User: The target is a polymerase nucleotidyl transferase domain-containing protein from Candidatus Shapirobacteria.

Target sequence: MSPNNYYQTLRRFADEIGKHGISIQAMYFFGSRAKGDEKQSSDMDVCVVSPDFSGDRVEDLKQLYKLAGHISLFIEPHSFLPEEFDDKYNFLAQEIKRTGIKII

Starting binder: QLEEALEALDIFIKKLSAKGSIRDLENLSEDAQEAAIEFIKQVEKNVEKSEIKEIKKTIESKIKEFKEKGNKKSAEFLRRILRFLKVFLQ

Predicted starting complex, target first:
């Protein structure tokens, strides 16, 4: 198993997102696989921060899942507006910043 | 147009069951992955929301077949397909 396979896959995901008019302010790979705990068929948790998301969580995630489905079915995307990601009371955002791997 | 998605599913199932199609925990073979992506695109293009139940039932039947044959990796991958369909088609 190559540890660099996730990086190439997530760069392709980022390119796909950009082609669809969503500018990426930041992208983080996080969760169990980013921590090296991918013992079983775990997904790649991917945080995408963009001011171009609508703010409707359901619609933003549906868009990301569509784009991920063109790249890899193992990508589990998570959308953040910049203000959500910068919110110091957002526990998930703080954990991602602390333990995630910055792709963009 | 449902028939086109079912044909793509059949191609994907055949490639998914081929020897060596699942190489590691993260990826299918290139052929199986391409067939899976093509199936997803055909569903998006050609299948109405009212028709999703038929696609779901077909995949569930194939999952059961793979489990009965002891092919857990193929069954697990088909469960991931169901997850994608549930999320991005709603």

Advisor: All structures and outcomes here are computed predictions, with no experimental check.

User: Round one makes Glu26Asp, Arg80Lys and Phe88Tyr in the binder. What happens?

Advisor: Loop residue Glu26 forms a salt bridge with target Arg33. On binder helix 4, Arg80 pairs with target Asp43 and contacts target Phe74, while Phe88 meets target Lys66. Predicted affinity is lower, so the start remains the incumbent. No reliable binding arrangement emerges to explain why.

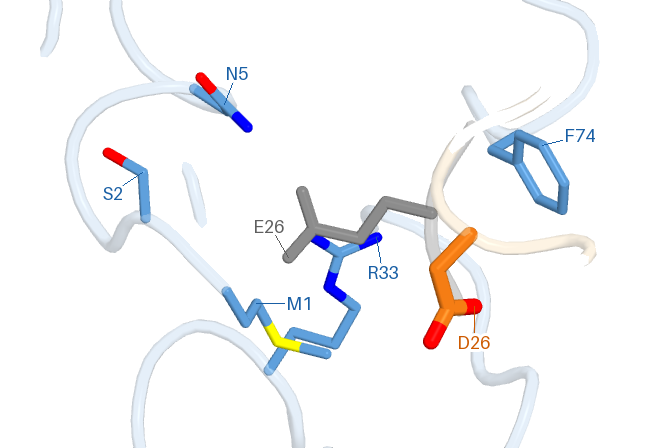
Glu26Asp is overlaid on the earlier pose, with the old side chain gray, the new one orange, and target residues including Arg33 and Phe74 blue. Dashes in these pictures mark polar contacts in a single prediction; the description keeps to bonds found in a majority of the models.

User: What about Leu25Met, Glu26Asp and Phe88Met?

Advisor: Leu25 only grazes target Glu38, Ser41 and Phe74, while Glu26 and Phe88 engage target Arg33 and Lys66. The calculation strongly favors this variant, which becomes the incumbent. Met25 rests against target Ser42 and Phe74, Met88 spans target Tyr65 and Lys66, and binder Gln90 reaches target Val58. Asp26 gives up the salt bridge, so the flexible methionines may more than compensate through better packing.

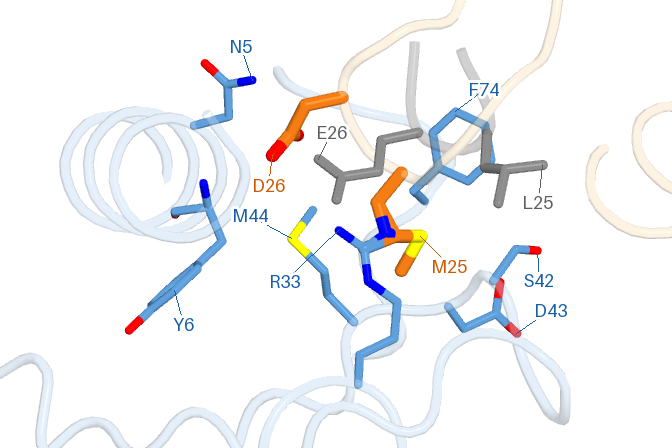
Glu26Asp and Leu25Met appear with target Arg33, Ser42 and Phe74.

User: How do Leu28Pro, Arg80Asp and Gln90Met fare?

Advisor: Loop residue Leu28 touches target Phe74, Arg80 engages target Ser42, Asp43, Leu73 and Phe74, and terminal Gln90 meets target Val58 and Lys62. The set is predicted to be severely damaging, with no dependable pose. Asp80 may repel target Asp43, and proline could distort the loop.

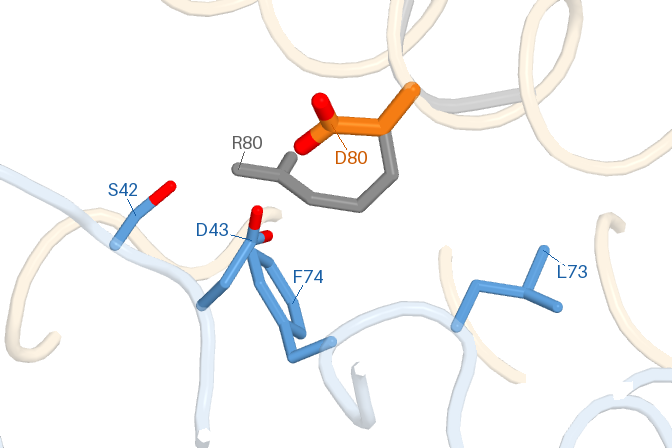
Arg80Asp is overlaid on the earlier pose beside target Ser42 and Asp43.

User: And Phe84Glu with Gln90Lys?

Advisor: Phe84, on helix 4, covers target Tyr65, Ala68, Gly69 and Leu73, and Gln90 lies against target Val58 and Lys62. Predicted affinity is far lower, and the binder's placement is uncertain. Burying a carboxylate on this largely nonpolar patch is probably costly, and Lys90 may repel target Lys62.

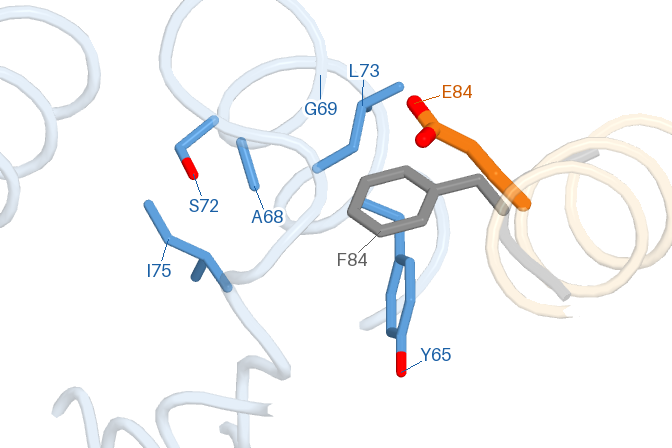
Phe84Glu is overlaid on the earlier pose near target Tyr65, Gly69 and Leu73.

User: Round five combines Glu76Arg, Arg80Asp and Val87Lys. What follows?

Advisor: Along helix 4, Glu76 brushes target Ser42, Arg80 pairs with target Asp43, and Val87 contacts target Leu61 and Tyr65. The calculation strongly disfavors the trio and finds no convincing complex. An acid facing an acid and a charge on a hydrophobic patch are both plausible causes.

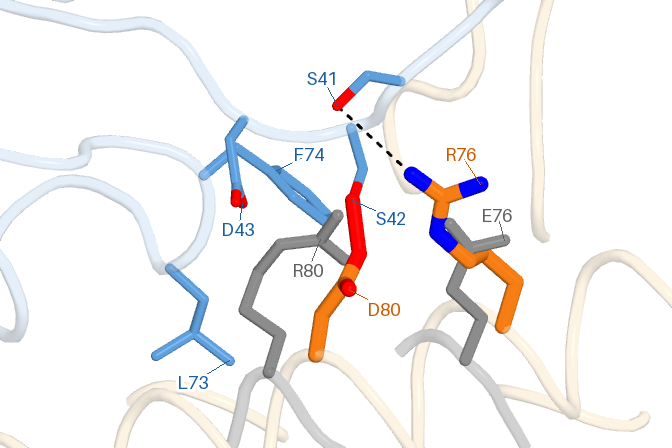
Arg80Asp and Glu76Arg appear with target Ser42, Asp43 and Phe74.

User: What of Glu76Asp, Arg80Lys and Gln90Leu?

Advisor: Glu76 and Arg80 face the target's Ser42 loop, and Gln90 meets target Val58 and Lys62. Predicted affinity is much lower. Lys80 keeps the salt bridge but loses target Ser42 and Leu73, Asp76 has no lasting contact, and Leu90 retains target Val58. The binder's Met25, Glu44 and Met88 also lose packing, so several small losses may add up.

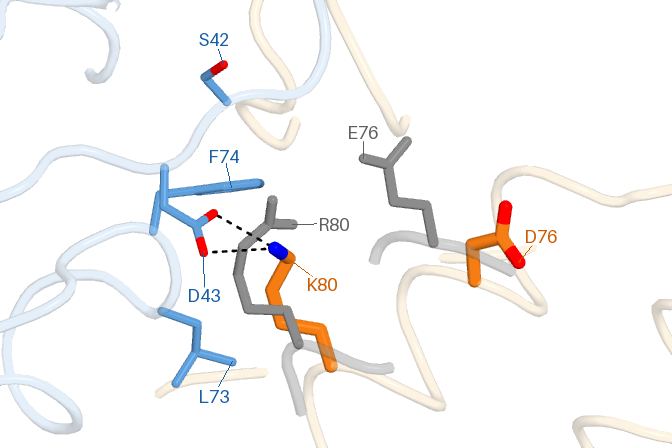
Arg80Lys and Glu76Asp are shown with target Ser42, Asp43 and Leu73.

User: Suppose the substitutions are Glu44Phe and Glu76Trp?

Advisor: Glu44, on helix 2, lies against target Lys66 and hydrogen bonds to target His70, while Glu76 skims target Ser42. The pair is predicted to be very damaging, leaving no trustworthy pose. Bulky rings may suit these polar surroundings poorly.

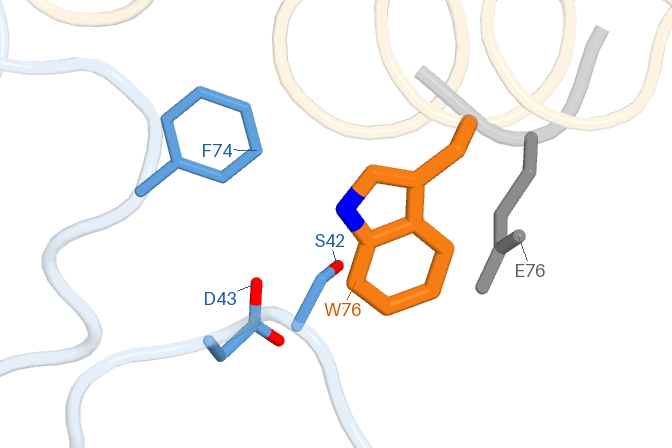
Glu76Trp is overlaid on the earlier pose near target Ser42, Asp43 and Phe74.

User: And Glu44Val with Arg80Lys?

Advisor: Glu44 hydrogen bonds to target His70, and Arg80 to target Ser42. This variant is strongly disfavored by the calculation, and its placement is unresolved. Valine lacks glutamate's reach and polarity, though its effect cannot be separated from the lysine's.

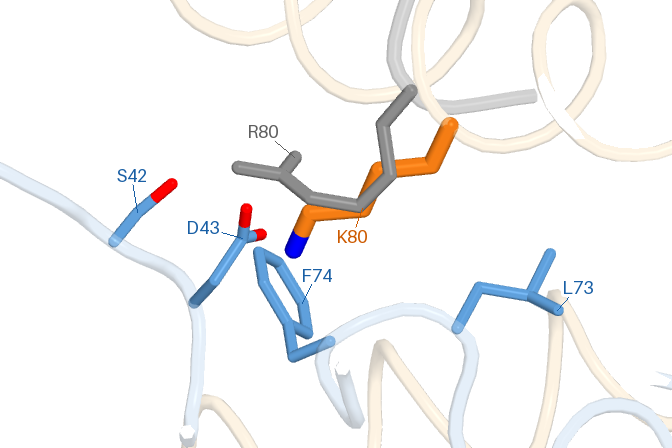
Arg80Lys is overlaid on the earlier pose beside target Asp43 and Phe74.

User: Round nine makes Met25Asp, Asn27Leu and Glu44Ser. How does it compare?

Advisor: Met25 contacts target Ser42 and Phe74, Asn27 grazes target Asn5, and Glu44 engages target Lys66 and His70. Predicted affinity is lower. Leu27 picks up target Phe74, but Asp25 hardly reaches the target and Ser44 has no stable partner, losses that probably outweigh the gain.

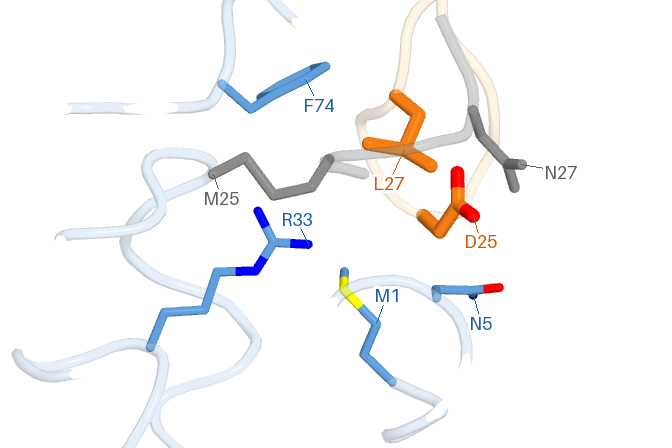
Met25Asp and Asn27Leu appear near target Asn5 and Phe74, with the old binder overlaid on the new pose.

User: What about Glu44Phe, Arg80Trp and Phe84Gln?

Advisor: The outgoing residues' partners include target His70, Asp43 and Tyr65, respectively. The combination is predicted to be highly damaging, with no credible binding geometry. It may sacrifice a hydrogen bond, a salt bridge and hydrophobic packing at once.

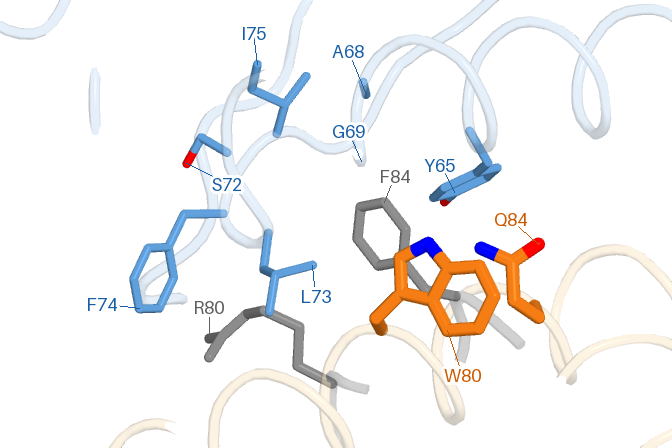
Phe84Gln and Arg80Trp are shown with target Tyr65, Leu73 and Phe74.

User: How do Met25Thr and Lys41Ser do?

Advisor: Met25 sits against target Ser42 and Phe74, and Lys41, on helix 2, against target His70. The calculation disfavors the pair. Thr25 instead hydrogen bonds to target Arg33 and touches target Gln40 and Ser41, while binder Ser41 makes no consistent contact. The new polar contacts apparently do not repay the lost packing.

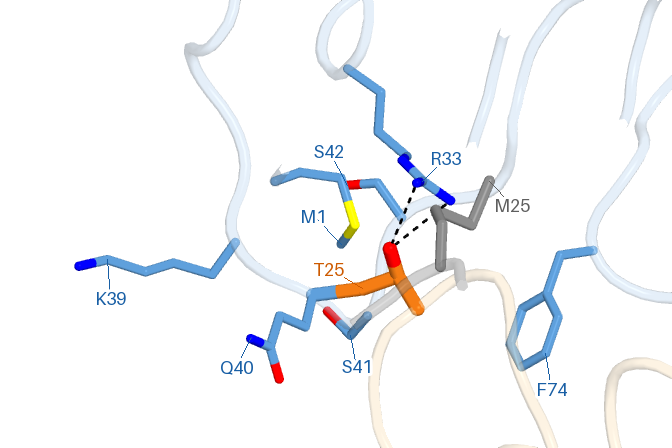
Met25Thr appears with target Arg33, Gln40 and Ser41.

User: And Ile37Met with Glu44Gln?

Advisor: Ile37, on helix 2, contacts target His70 and Ile71, and Glu44 holds target Lys66 and His70. Predicted affinity is lower. Met37 keeps both partners, but Gln44 only brushes its own. Binder Arg83 gains a salt bridge to target Glu76, while binder Lys41 and Arg80 lose packing. Removing the charge beside target Lys66 may contribute.

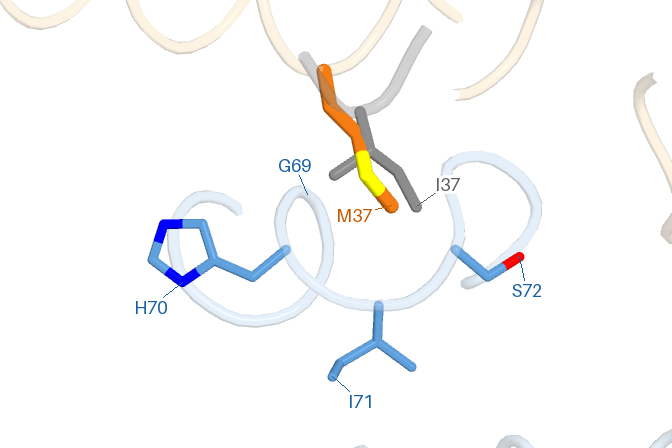
Ile37Met is shown with target His70 and Ile71.

User: Round thirteen pairs Lys41Ser with Phe84Arg. What is predicted?

Advisor: Lys41 touches target His70, and Phe84 covers the patch around target Tyr65 and Leu73. The pair is predicted to be tolerated, with essentially no change, so the incumbent stays. Binder Ser41 lacks a regular partner, but Arg84 lies along target Tyr65 and hydrogen bonds to its backbone, while other contacts come and go. Arginine's long side chain may partly stand in for the ring.

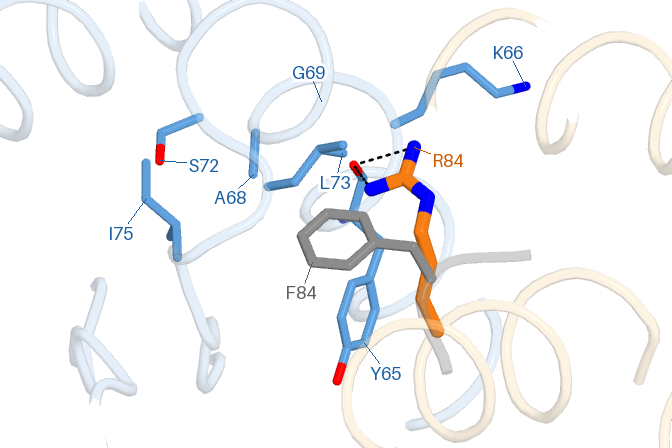
Phe84Arg appears with target Tyr65, Gly69 and Leu73.

User: What about Met25Glu and Ile40Val?

Advisor: Met25 contacts target Ser42 and Phe74, and Ile40, on helix 2, meets target Gly69 and Leu73. Predicted affinity is higher, and both substitutions enter the incumbent. Glu25 merely skims target Met1 and Arg33, and Val40 keeps only target Leu73, so the contacts do not explain the gain.

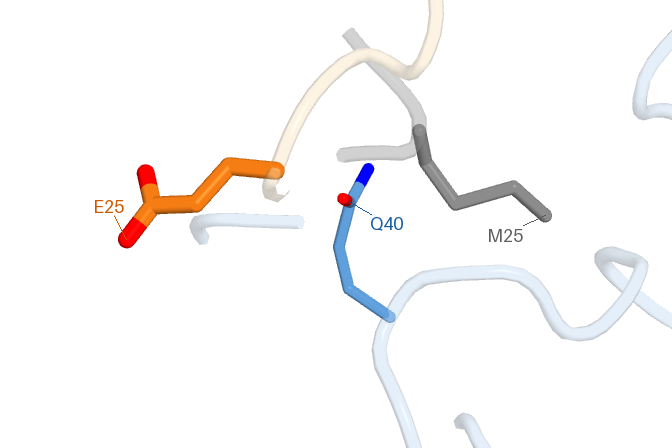
Met25Glu appears near target Gln40, with the old binder overlaid on the new pose.

User: And Lys41Asn, Phe77Tyr and Arg80Lys?

Advisor: Lys41 leans on target His70, and Phe77, on helix 4, on target Leu73 and Phe74. Arg80 now engages target Ser41, Asp43 and Phe74. The set is predicted to be advantageous and is carried forward. The binder shifts, with Tyr77 adding target Ser72 and a hydrogen bond to the backbone of target Leu73. Lys80 keeps the salt bridge and hydrogen bonds to target Ser42, while Asn41 scarcely reaches target His70. Some helix contacts lapse, but the binder loop gains others: Ile22 with target Phe74, Glu25 with target Asn5, and Asp26 with target Ser72. The tyrosine hydroxyl may encourage this fit, though no variant isolates it.

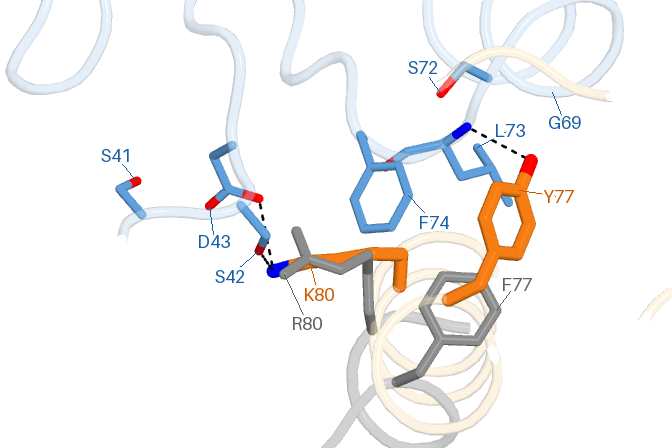
Arg80Lys and Phe77Tyr are shown with target Ser42, Asp43, Leu73 and Phe74.

User: How do Lys56Ala and Lys73Ile fare?

Advisor: Lys56, on helix 3, has no persistent target contact, while Lys73, on helix 4, rests on target Phe74. The calculation strongly disfavors the pair. Neither new residue holds the target, the pose moves, and binder Ile22 and Asp26 lose target Phe74. Asp26 also loses its backbone hydrogen bond with target Ser72. Lys73 may help keep the loop seated, though an indirect effect of Ala56 is possible.

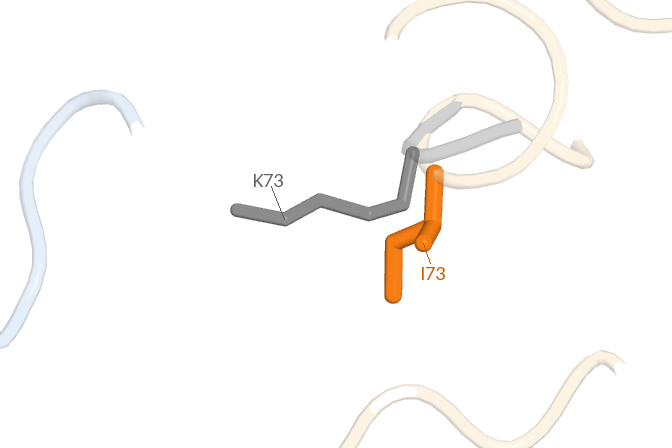
Lys73Ile is shown with the old binder overlaid on the new pose and no target residue near enough to draw.

User: What of Glu25Tyr, Asn27Tyr and Lys73Met?

Advisor: Glu25 now contacts target Asn5 and Thr9, Asn27 hydrogen bonds to target Thr9, and Lys73 meets target Phe74. Predicted affinity is far lower. All three replacements make only glancing contacts. Binder Gln90 gains a backbone hydrogen bond with target Lys62, but the one between binder Asp26 and target Ser72 disappears. Two large rings may keep the loop from settling.

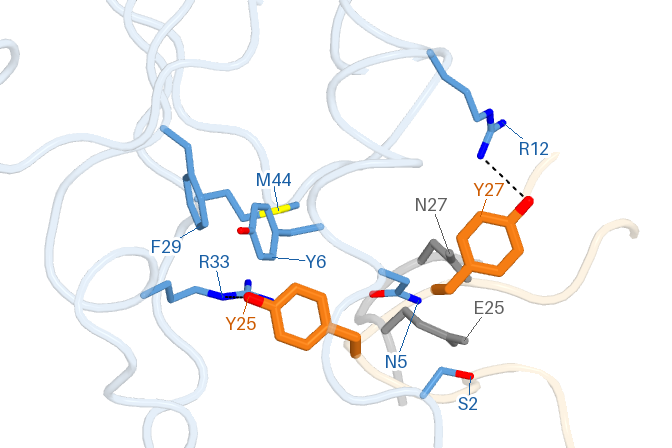
Glu25Tyr and Asn27Tyr appear near target Asn5, Arg12 and Arg33, with the old binder overlaid on the new pose.

User: Which design comes out best, and what does this target want?

Advisor: The incumbent from round fifteen has far higher predicted affinity than the start and a confidently modelled interface. It carries Leu25Glu, Glu26Asp, Ile40Val, Lys41Asn, Phe77Tyr, Arg80Lys and Phe88Met.

Final binder: QLEEALEALDIFIKKLSAKGSIRDEDNLSEDAQEAAIEFVNQVEKNVEKSEIKEIKKTIESKIKEFKEKGNKKSAEYLRKILRFLKVMLQ

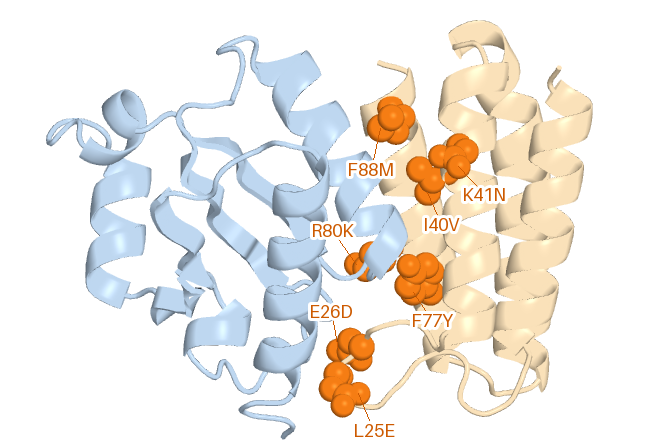
The final complex shows the target in pale blue and the binder in pale orange, with side chains that differ from the start as orange spheres.

Substitutions always come in groups here, so preferences at single positions are inferences. On binder helix 4, the predictions favor tyrosine at 77 against target Leu73 and Phe74, and hydrophobic residues at 84, 87 and 88 along target Leu61, Lys62 and Tyr65, although arginine appears tolerable at 84. They favor positive charges at 80 and 83 facing target Asp43, with Arg83 also reaching target Glu76. Lysine at 80 appears in both favored and disfavored variants, so its context probably matters. Binder Lys73 and Glu76 are best kept beside target Phe74.

On helix 2, the predictions favor aliphatic residues at 37 and 40 against target His70, and glutamate at 44 beside target Lys66. In the binder loop, they favor Ile22 on target Phe74 and polar residues at 25 to 27 facing target Asn5, Thr9 and Arg33. They disfavor variants with acids at 80 or 84, lysine at 87, proline at 28, paired tyrosines at 25 and 27, or any tested replacement of binder Glu44, Lys73, Glu76 or Gln90.